Variants of a minibinder against MraZ

The target is the transcriptional regulator MraZ from Marinomonas sp.

Target sequence: MFRGIHQVSVDAKGRMSLPARLRDDLAQYDDDGVVVTIDPVSRCLLLYPLSEWELIQQKLDKLPTFQPQARRLQRLLVGHATDLEVDKAGRILLPAPLREFARLDKKLTILGQGKKLEIWSQEEWEAQREDYLSQDALEDLQTETMMDISL

Starting binder: STPLEKKRAKEKKKRKKKFEAVLMKVKKLMEKKAKADGATAEAIQQEIKITLFGFLGKLGAEEAATKDPVLKANVERYIKRMIILLISFLL

In silico complex, binder last:
Amino acid sequence: MFRGIHQVSVDAKGRMSLPARLRDDLAQYDDDGVVVTIDPVSRCLLLYPLSEWELIQQKLDKLPTFQPQARRLQRLLVGHATDLEVDKAGRILLPAPLREFARLDKKLTILGQGKKLEIWSQEEWEAQREDYLSQDALEDLQTETMMDISL
Amino acid sequence: STPLEKKRAKEKKKRKKKFEAVLMKVKKLMEKKAKADGATAEAIQQEIKITLFGFLGKLGAEEAATKDPVLKANVERYIKRMIILLISFLL
Repeated sequence: MFRGIHQVSVDAKGRMSLPARLRDDLAQYDDDGVVVTIDPVSRCLLLYPLSEWELIQQKLDKLPTFQPQARRLQRLLVGHATDLEVDKAGRILLPAPLREFARLDKKLTILGQGKKLEIWSQEEWEAQREDYLSQDALEDLQTETMMDISL
Repeated sequence: STPLEKKRAKEKKKRKKKFEAVLMKVKKLMEKKAKADGATAEAIQQEIKITLFGFLGKLGAEEAATKDPVLKANVERYIKRMIILLISFLL
């Protein structure tokens, strides 16, 4: 289970070193790789162990494809999914299109989110935190609490 | 408040009520699904998916038709909330 907030960097070639704790967590999956894709709601990347992604992709493959928004969600998540390996030095080479999507440059924040990691630019993460306290966000929380539905 | 602010608040409140109605419908379907078996549970699961994607489609059309930037941002907020819900129920 991934958790916590981790500060890392990415070099000009797109190599990002995983903190040792997260590498240890990944090793528990006995997988040779990971899958990275985009987040459909935020400007960040999602990183899954390969075995966890395969479960998610099976569910995505069963979406009602005649629904236009279902096909859009499938295209965003599966269409941007990239199989990557963690090298012997514990680094991942992030493809340029994915780095451009998430505006990744130099300083990154990695969030452990249970079965996945979120990879943010440090600046985008700080902006997201400030938006969390907006009046609209507080109203969303109140509505979800009243309806007994968690997002 | 100005007449523009009152119009905006009225439209935001209307959208909130529509969203709450969708959530209530989905909650009731989930309760029915929990009591159903095999094929009936699968049919209910499909109705949940159709309900959520249908409303997302309506929000997309509203976002495209809305010129007022405050209201456009409000629609976009609900689009994000719907995507989060869809991910929660499908993944």

All structures and outcomes here come from computational prediction, not from experiment.

The first variant combines I83L and I87L on binder helix 3, where Ile83 rests on the target's loop residues Pro40 and Val41, and Ile87 on Pro40. Against the target, the pair makes for a better predicted binder, and both changes enter the parent sequence, the best design so far. Leu83 keeps only Val41, while Leu87 spans target Pro40 and Leu73, and binder Ile50 gains contacts with target Pro64 and Gln67. Leucine's different branching may help it reach Leu73, but neither change is tested alone.

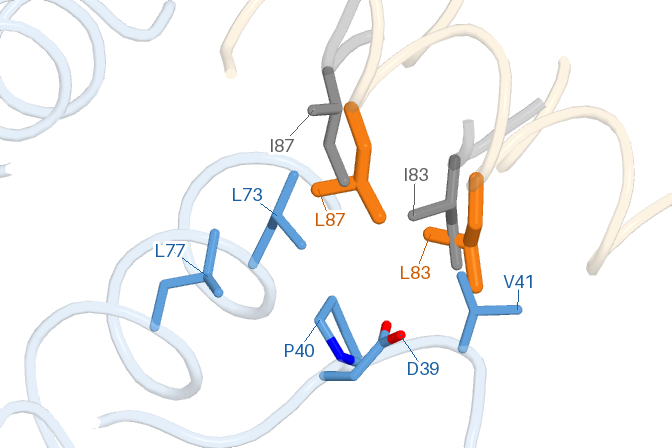
I83L and I87L near target Pro40, Val41 and Leu73, with old side chains gray, new ones orange and target residues blue. Throughout, dashed lines are the polar contacts of just the one model drawn; the description keeps to bonds found in a majority of the models.

K27F replaces a lysine on binder helix 1 that only grazes target Met147 and Asp148. In prediction, this variant looks like a far worse binder than the parent sequence and is dropped. It cannot be placed reliably on the target, so there are no new contacts to interpret. A rigid ring may be a poor substitute for a flexible, charged side chain beside an aspartate.

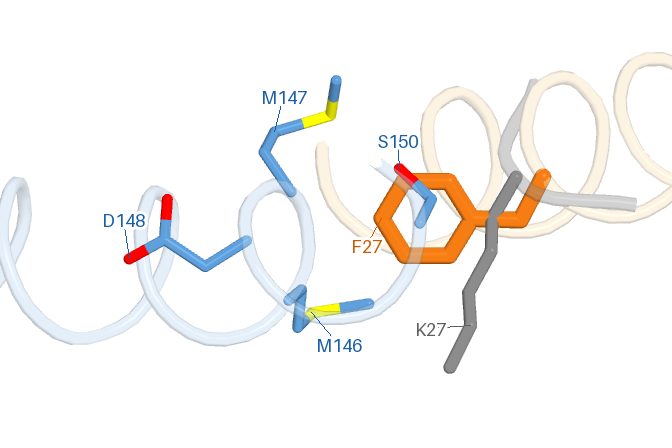
K27F beside target Met146, Met147 and Asp148.

L23Q alters a leucine on the same helix that lies against target Met147 and Ile149. The change is predicted to hurt binding badly, and Leu23 stays. No dependable complex emerges. An amide is costly to bury, so it may upset either this nonpolar contact or the binder's own packing.

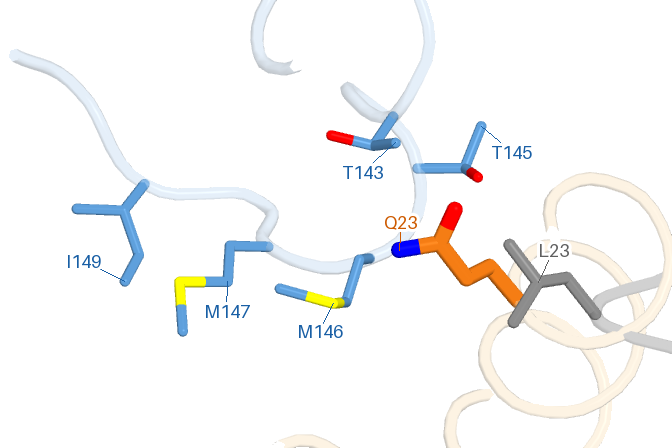
L23Q near target Met146, Met147 and Ile149.

On binder helix 2, F53Q removes a ring nestled among target Leu63, Pro64, Gln67, Gln69, Ala70 and Leu73, where a loop runs into a helix. It makes for a far worse binder in the calculation, and Phe53 is retained. The variant's position on the target is uncertain, but glutamine presumably cannot supply the broad nonpolar surface that suits this site.

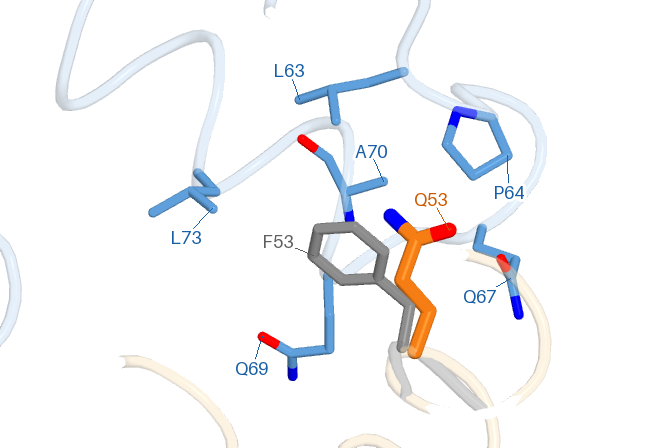
F53Q overlaid on the parent pose, among target Leu63, Pro64, Ala70 and Leu73.

L91W enlarges the binder's C-terminal residue, which sits just past helix 3 and touches Ile56 on a target helix. The modelled variant looks like a much poorer binder than the parent sequence and is set aside. With no trustworthy arrangement to inspect, I can only suspect that the indole is too bulky to sit as leucine does.

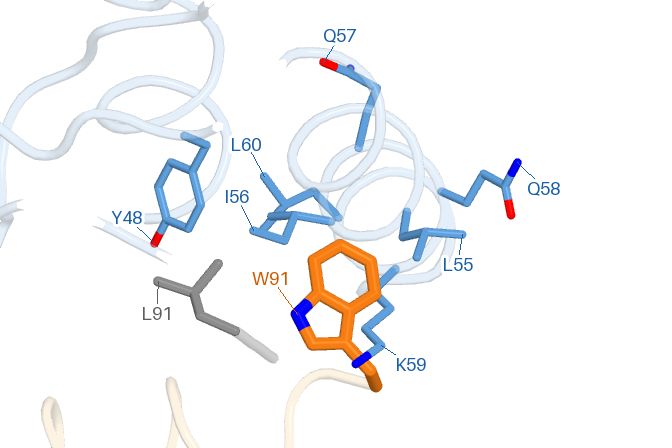
L91W overlaid on the parent pose, near target Tyr48, Ile56, Lys59 and Leu60.

One residue earlier, L90I reshapes a binder side chain that just brushes target Lys59 and Leu63. The change helps predicted binding and is carried forward. Ile90 now settles against target Leu60 and Leu63. The two isomers are equal in size and similarly hydrophobic, so the gain probably comes from shape, with the branch closer to the backbone fitting these leucines better.

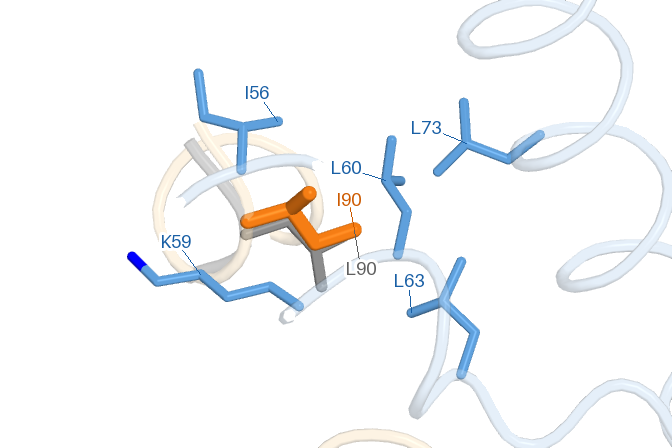
L90I with target Lys59, Leu60 and Leu63.

G60E adds a side chain on binder helix 2, where glycine has no consistent contact with the target. This makes for a better computed binder, and Glu60 joins the parent sequence. It forms a hydrogen bond to target Gln69 and a salt bridge with Arg72, and replacing glycine may also steady the helix. These gains apparently outweigh the loss of binder Leu23's contact with target Ile149 and binder Met24's with target Met147.

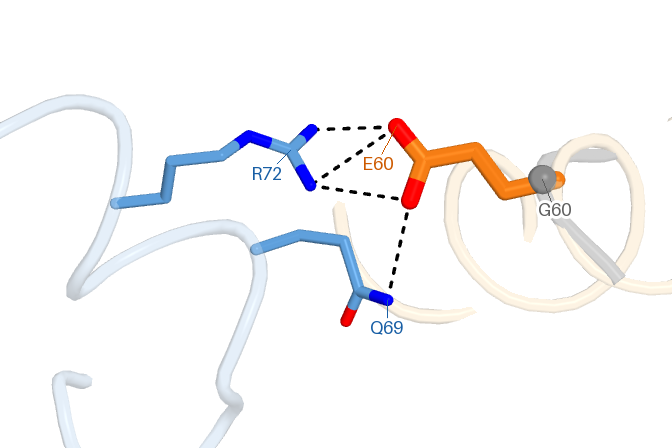
G60E facing target Gln69 and Arg72.

The next variant pairs K80W with I90L on binder helix 3. Lys80 leans on target Val41, and Ile90 on target Leu60 and Leu63. The prediction looks far worse than for the parent sequence, so neither change is kept. No clear binding mode is found. Returning to Leu90 undoes an earlier gain, which leaves tryptophan's share of the damage unknown.

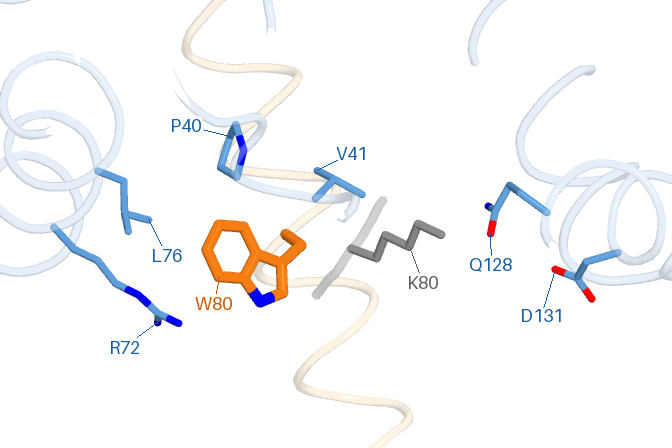
K80W near target Pro40, Val41 and Arg72.

I84R puts a charge on binder helix 3, in place of an isoleucine touching target Val41. The change is about neutral for predicted binding, and Ile84 remains. Arg84 still meets Val41, probably through its aliphatic stem. On binder helix 1, Glu20, Leu23 and Met24 pick up target Thr143, Ile149 and Met147, respectively, with no evident net benefit.

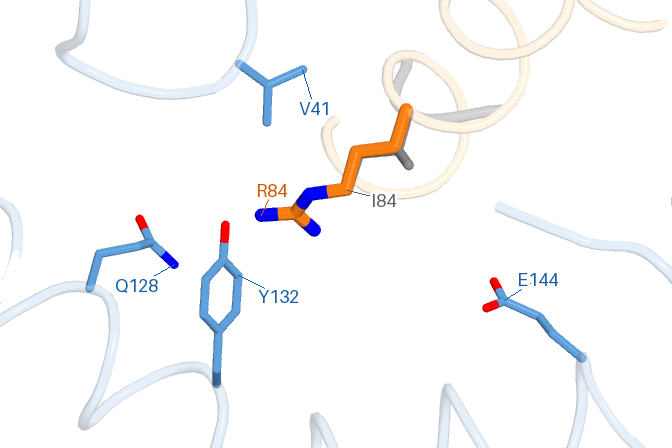
I84R near target Val41, Tyr132 and Glu144.

R81K and L91W come together, altering binder Arg81, which forms a salt bridge with target Asp140, and binder Leu91, which lies on target Ile56. They make for a far worse predicted binder and are discarded. Yet Lys81 preserves the bridge, Trp91 touches target Tyr48 and Ile56, and the backbones of binder Ile90 and Trp91 hydrogen-bond to target Lys59. These contacts do not explain the drop, though tryptophan is the likelier cause, given its effect alone.

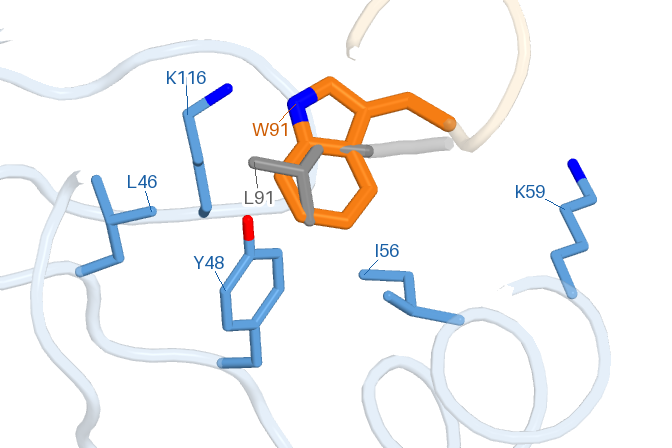
L91W among target Tyr48, Ile56 and Lys59.

S88V and I90V place two valines on binder helix 3, where Ser88 has no regular partner and Ile90 contacts target Leu60 and Leu63. As modelled, the variant looks like a worse binder than the parent sequence, which stands. Val88 only skims target Leu151, and Val90 holds Leu63 but loses Leu60. Binder Leu87 also loses target Leu73, while Leu91 gains a backbone hydrogen bond to target Lys59. Thinner hydrophobic packing is a plausible cause, although the two changes cannot be separated.

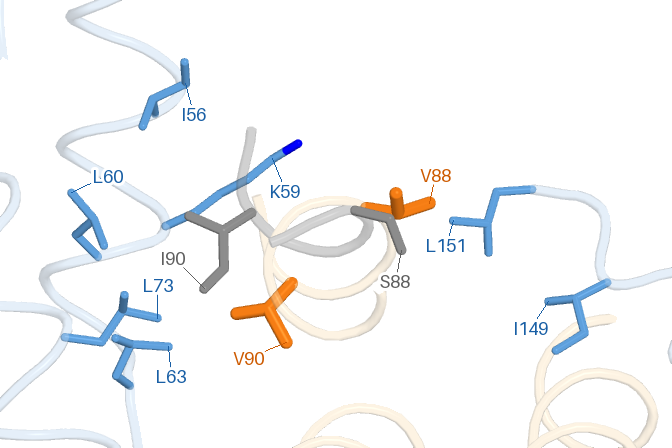
S88V and I90V with target Leu60, Leu63, Leu73 and Leu151.

L91V shortens the binder's terminal leucine where it meets target Ile56. The change is expected to hurt binding and is not adopted. Val91 still touches Ile56, so no lost partner accounts for the result. Since tryptophan also fares poorly here, the site seems to prefer leucine's intermediate size and reach.

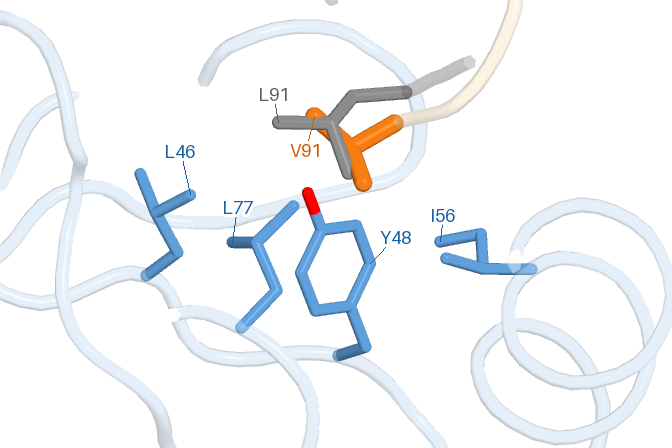
L91V near target Leu46, Tyr48 and Ile56.

R77Y replaces an arginine on binder helix 3 that pairs with the charge of target Asp140. Against the target, it makes for an essentially unchanged binder in prediction, and the parent sequence keeps Arg77. Tyr77 finds no lasting contact. The salt bridge appears dispensable, perhaps because binder Arg81 also engages Asp140.

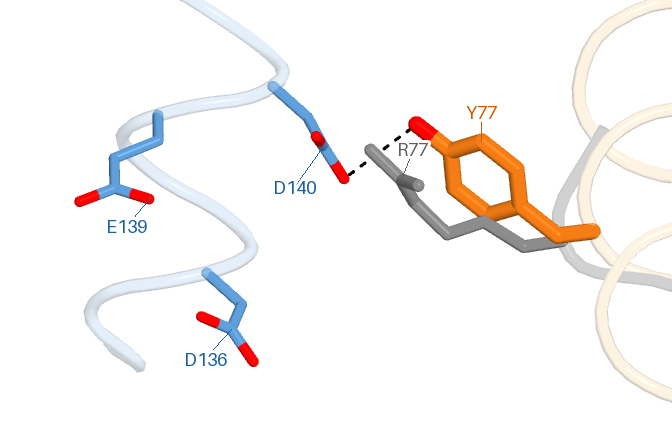
R77Y beside target Asp136, Glu139 and Asp140.

F53L puts an aliphatic side chain where the binder's ring contacts target Leu63, Pro64, Gln69, Ala70 and Leu73. The computed variant looks like a worse binder than the parent sequence, so Phe53 stays. Leu53 touches target Pro64, Gln67, Gln69 and Ala70 but misses both leucines. Elsewhere, binder Leu86 gains target Leu73, and binder Ile50 stops packing against target Gln67. The penalty is milder than with glutamine, suggesting that hydrophobicity does part of the job and the ring's reach does the rest.

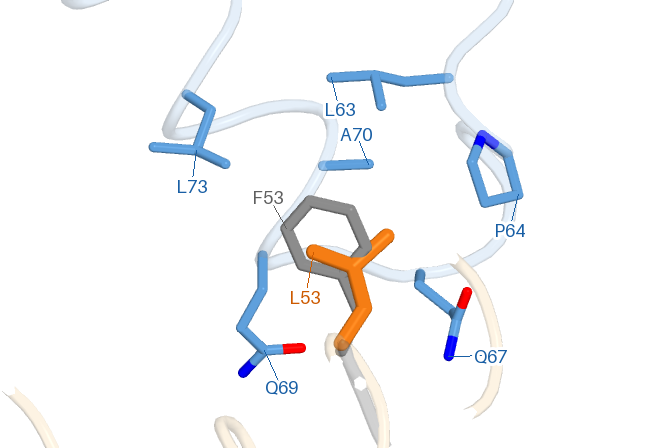
F53L among target Leu63, Pro64, Ala70 and Leu73.

I50N is paired with L85V. Ile50, on binder helix 2, covers target Pro64, Phe66 and Gln67 and makes a backbone hydrogen bond to Gln67, while Leu85, on helix 3, has no steady target partner. Together the changes hurt predicted binding severely and are left out. Asn50 hydrogen-bonds to Gln67 but gives up the packing, and Val85 scarcely reaches target Leu151. Binder Gln46 loses its hydrogen bond to the backbone of target Lys62, though binder Leu23 and Met24 regain target Ile149 and Met147. Uncovering the nonpolar loop seems the likeliest problem, but I50N is not tested alone.

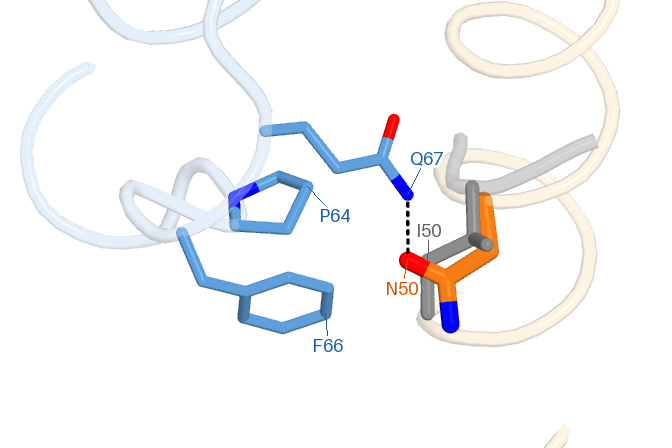
I50N against target Pro64, Phe66 and Gln67.

K49F replaces a lysine on binder helix 2 that lies along target Pro64. The change is predicted to help binding and is kept. Phe49 retains Pro64 and adds target Leu63, probably because a ring covers this hydrophobic stretch of loop more fully than lysine's narrow chain.

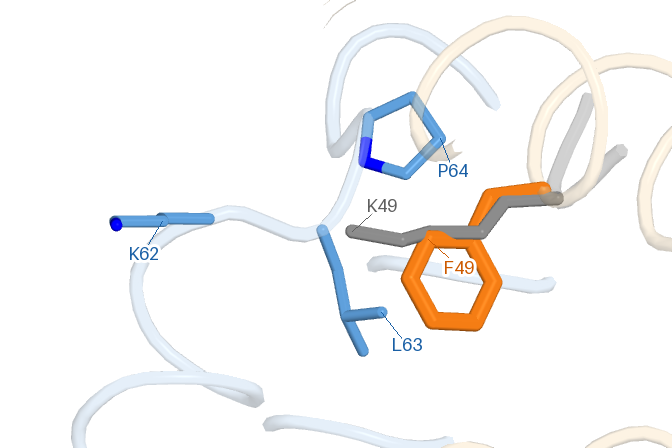
K49F beside target Lys62, Leu63 and Pro64.

The best design overall carries K49F, G60E, I83L, I87L and L90I. It is predicted to bind far better than the start, with a confidently modelled interface.

Final binder: STPLEKKRAKEKKKRKKKFEAVLMKVKKLMEKKAKADGATAEAIQQEIFITLFGFLGKLEAEEAATKDPVLKANVERYIKRMLILLLSFIL

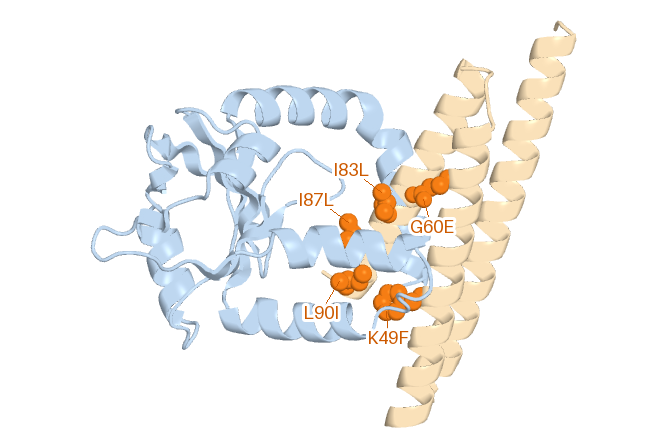
The whole final complex, with the target pale blue, the binder pale orange and side chains that differ from the start as orange spheres.

The predictions favor a binder that covers the target's Leu63 to Gln67 loop and its flanking helices with closely fitted nonpolar side chains. On binder helix 2, that means phenylalanine at 49 and 53 and probably isoleucine at 50, with glutamate at 60 to meet target Gln69 and Arg72. Along helix 3 and the terminus, they favor leucines at 83 and 87, judged as a pair, near target Pro40, Val41 and Leu73, isoleucine at 90 against Leu60 and Leu63, and leucine at 91 against Ile56. Binder positions 77 and 84 appear more tolerant. The predictions argue against glutamine at binder positions 23 and 53, a smaller side chain at 53, phenylalanine at 27, and either enlarging or shortening the leucine at 91.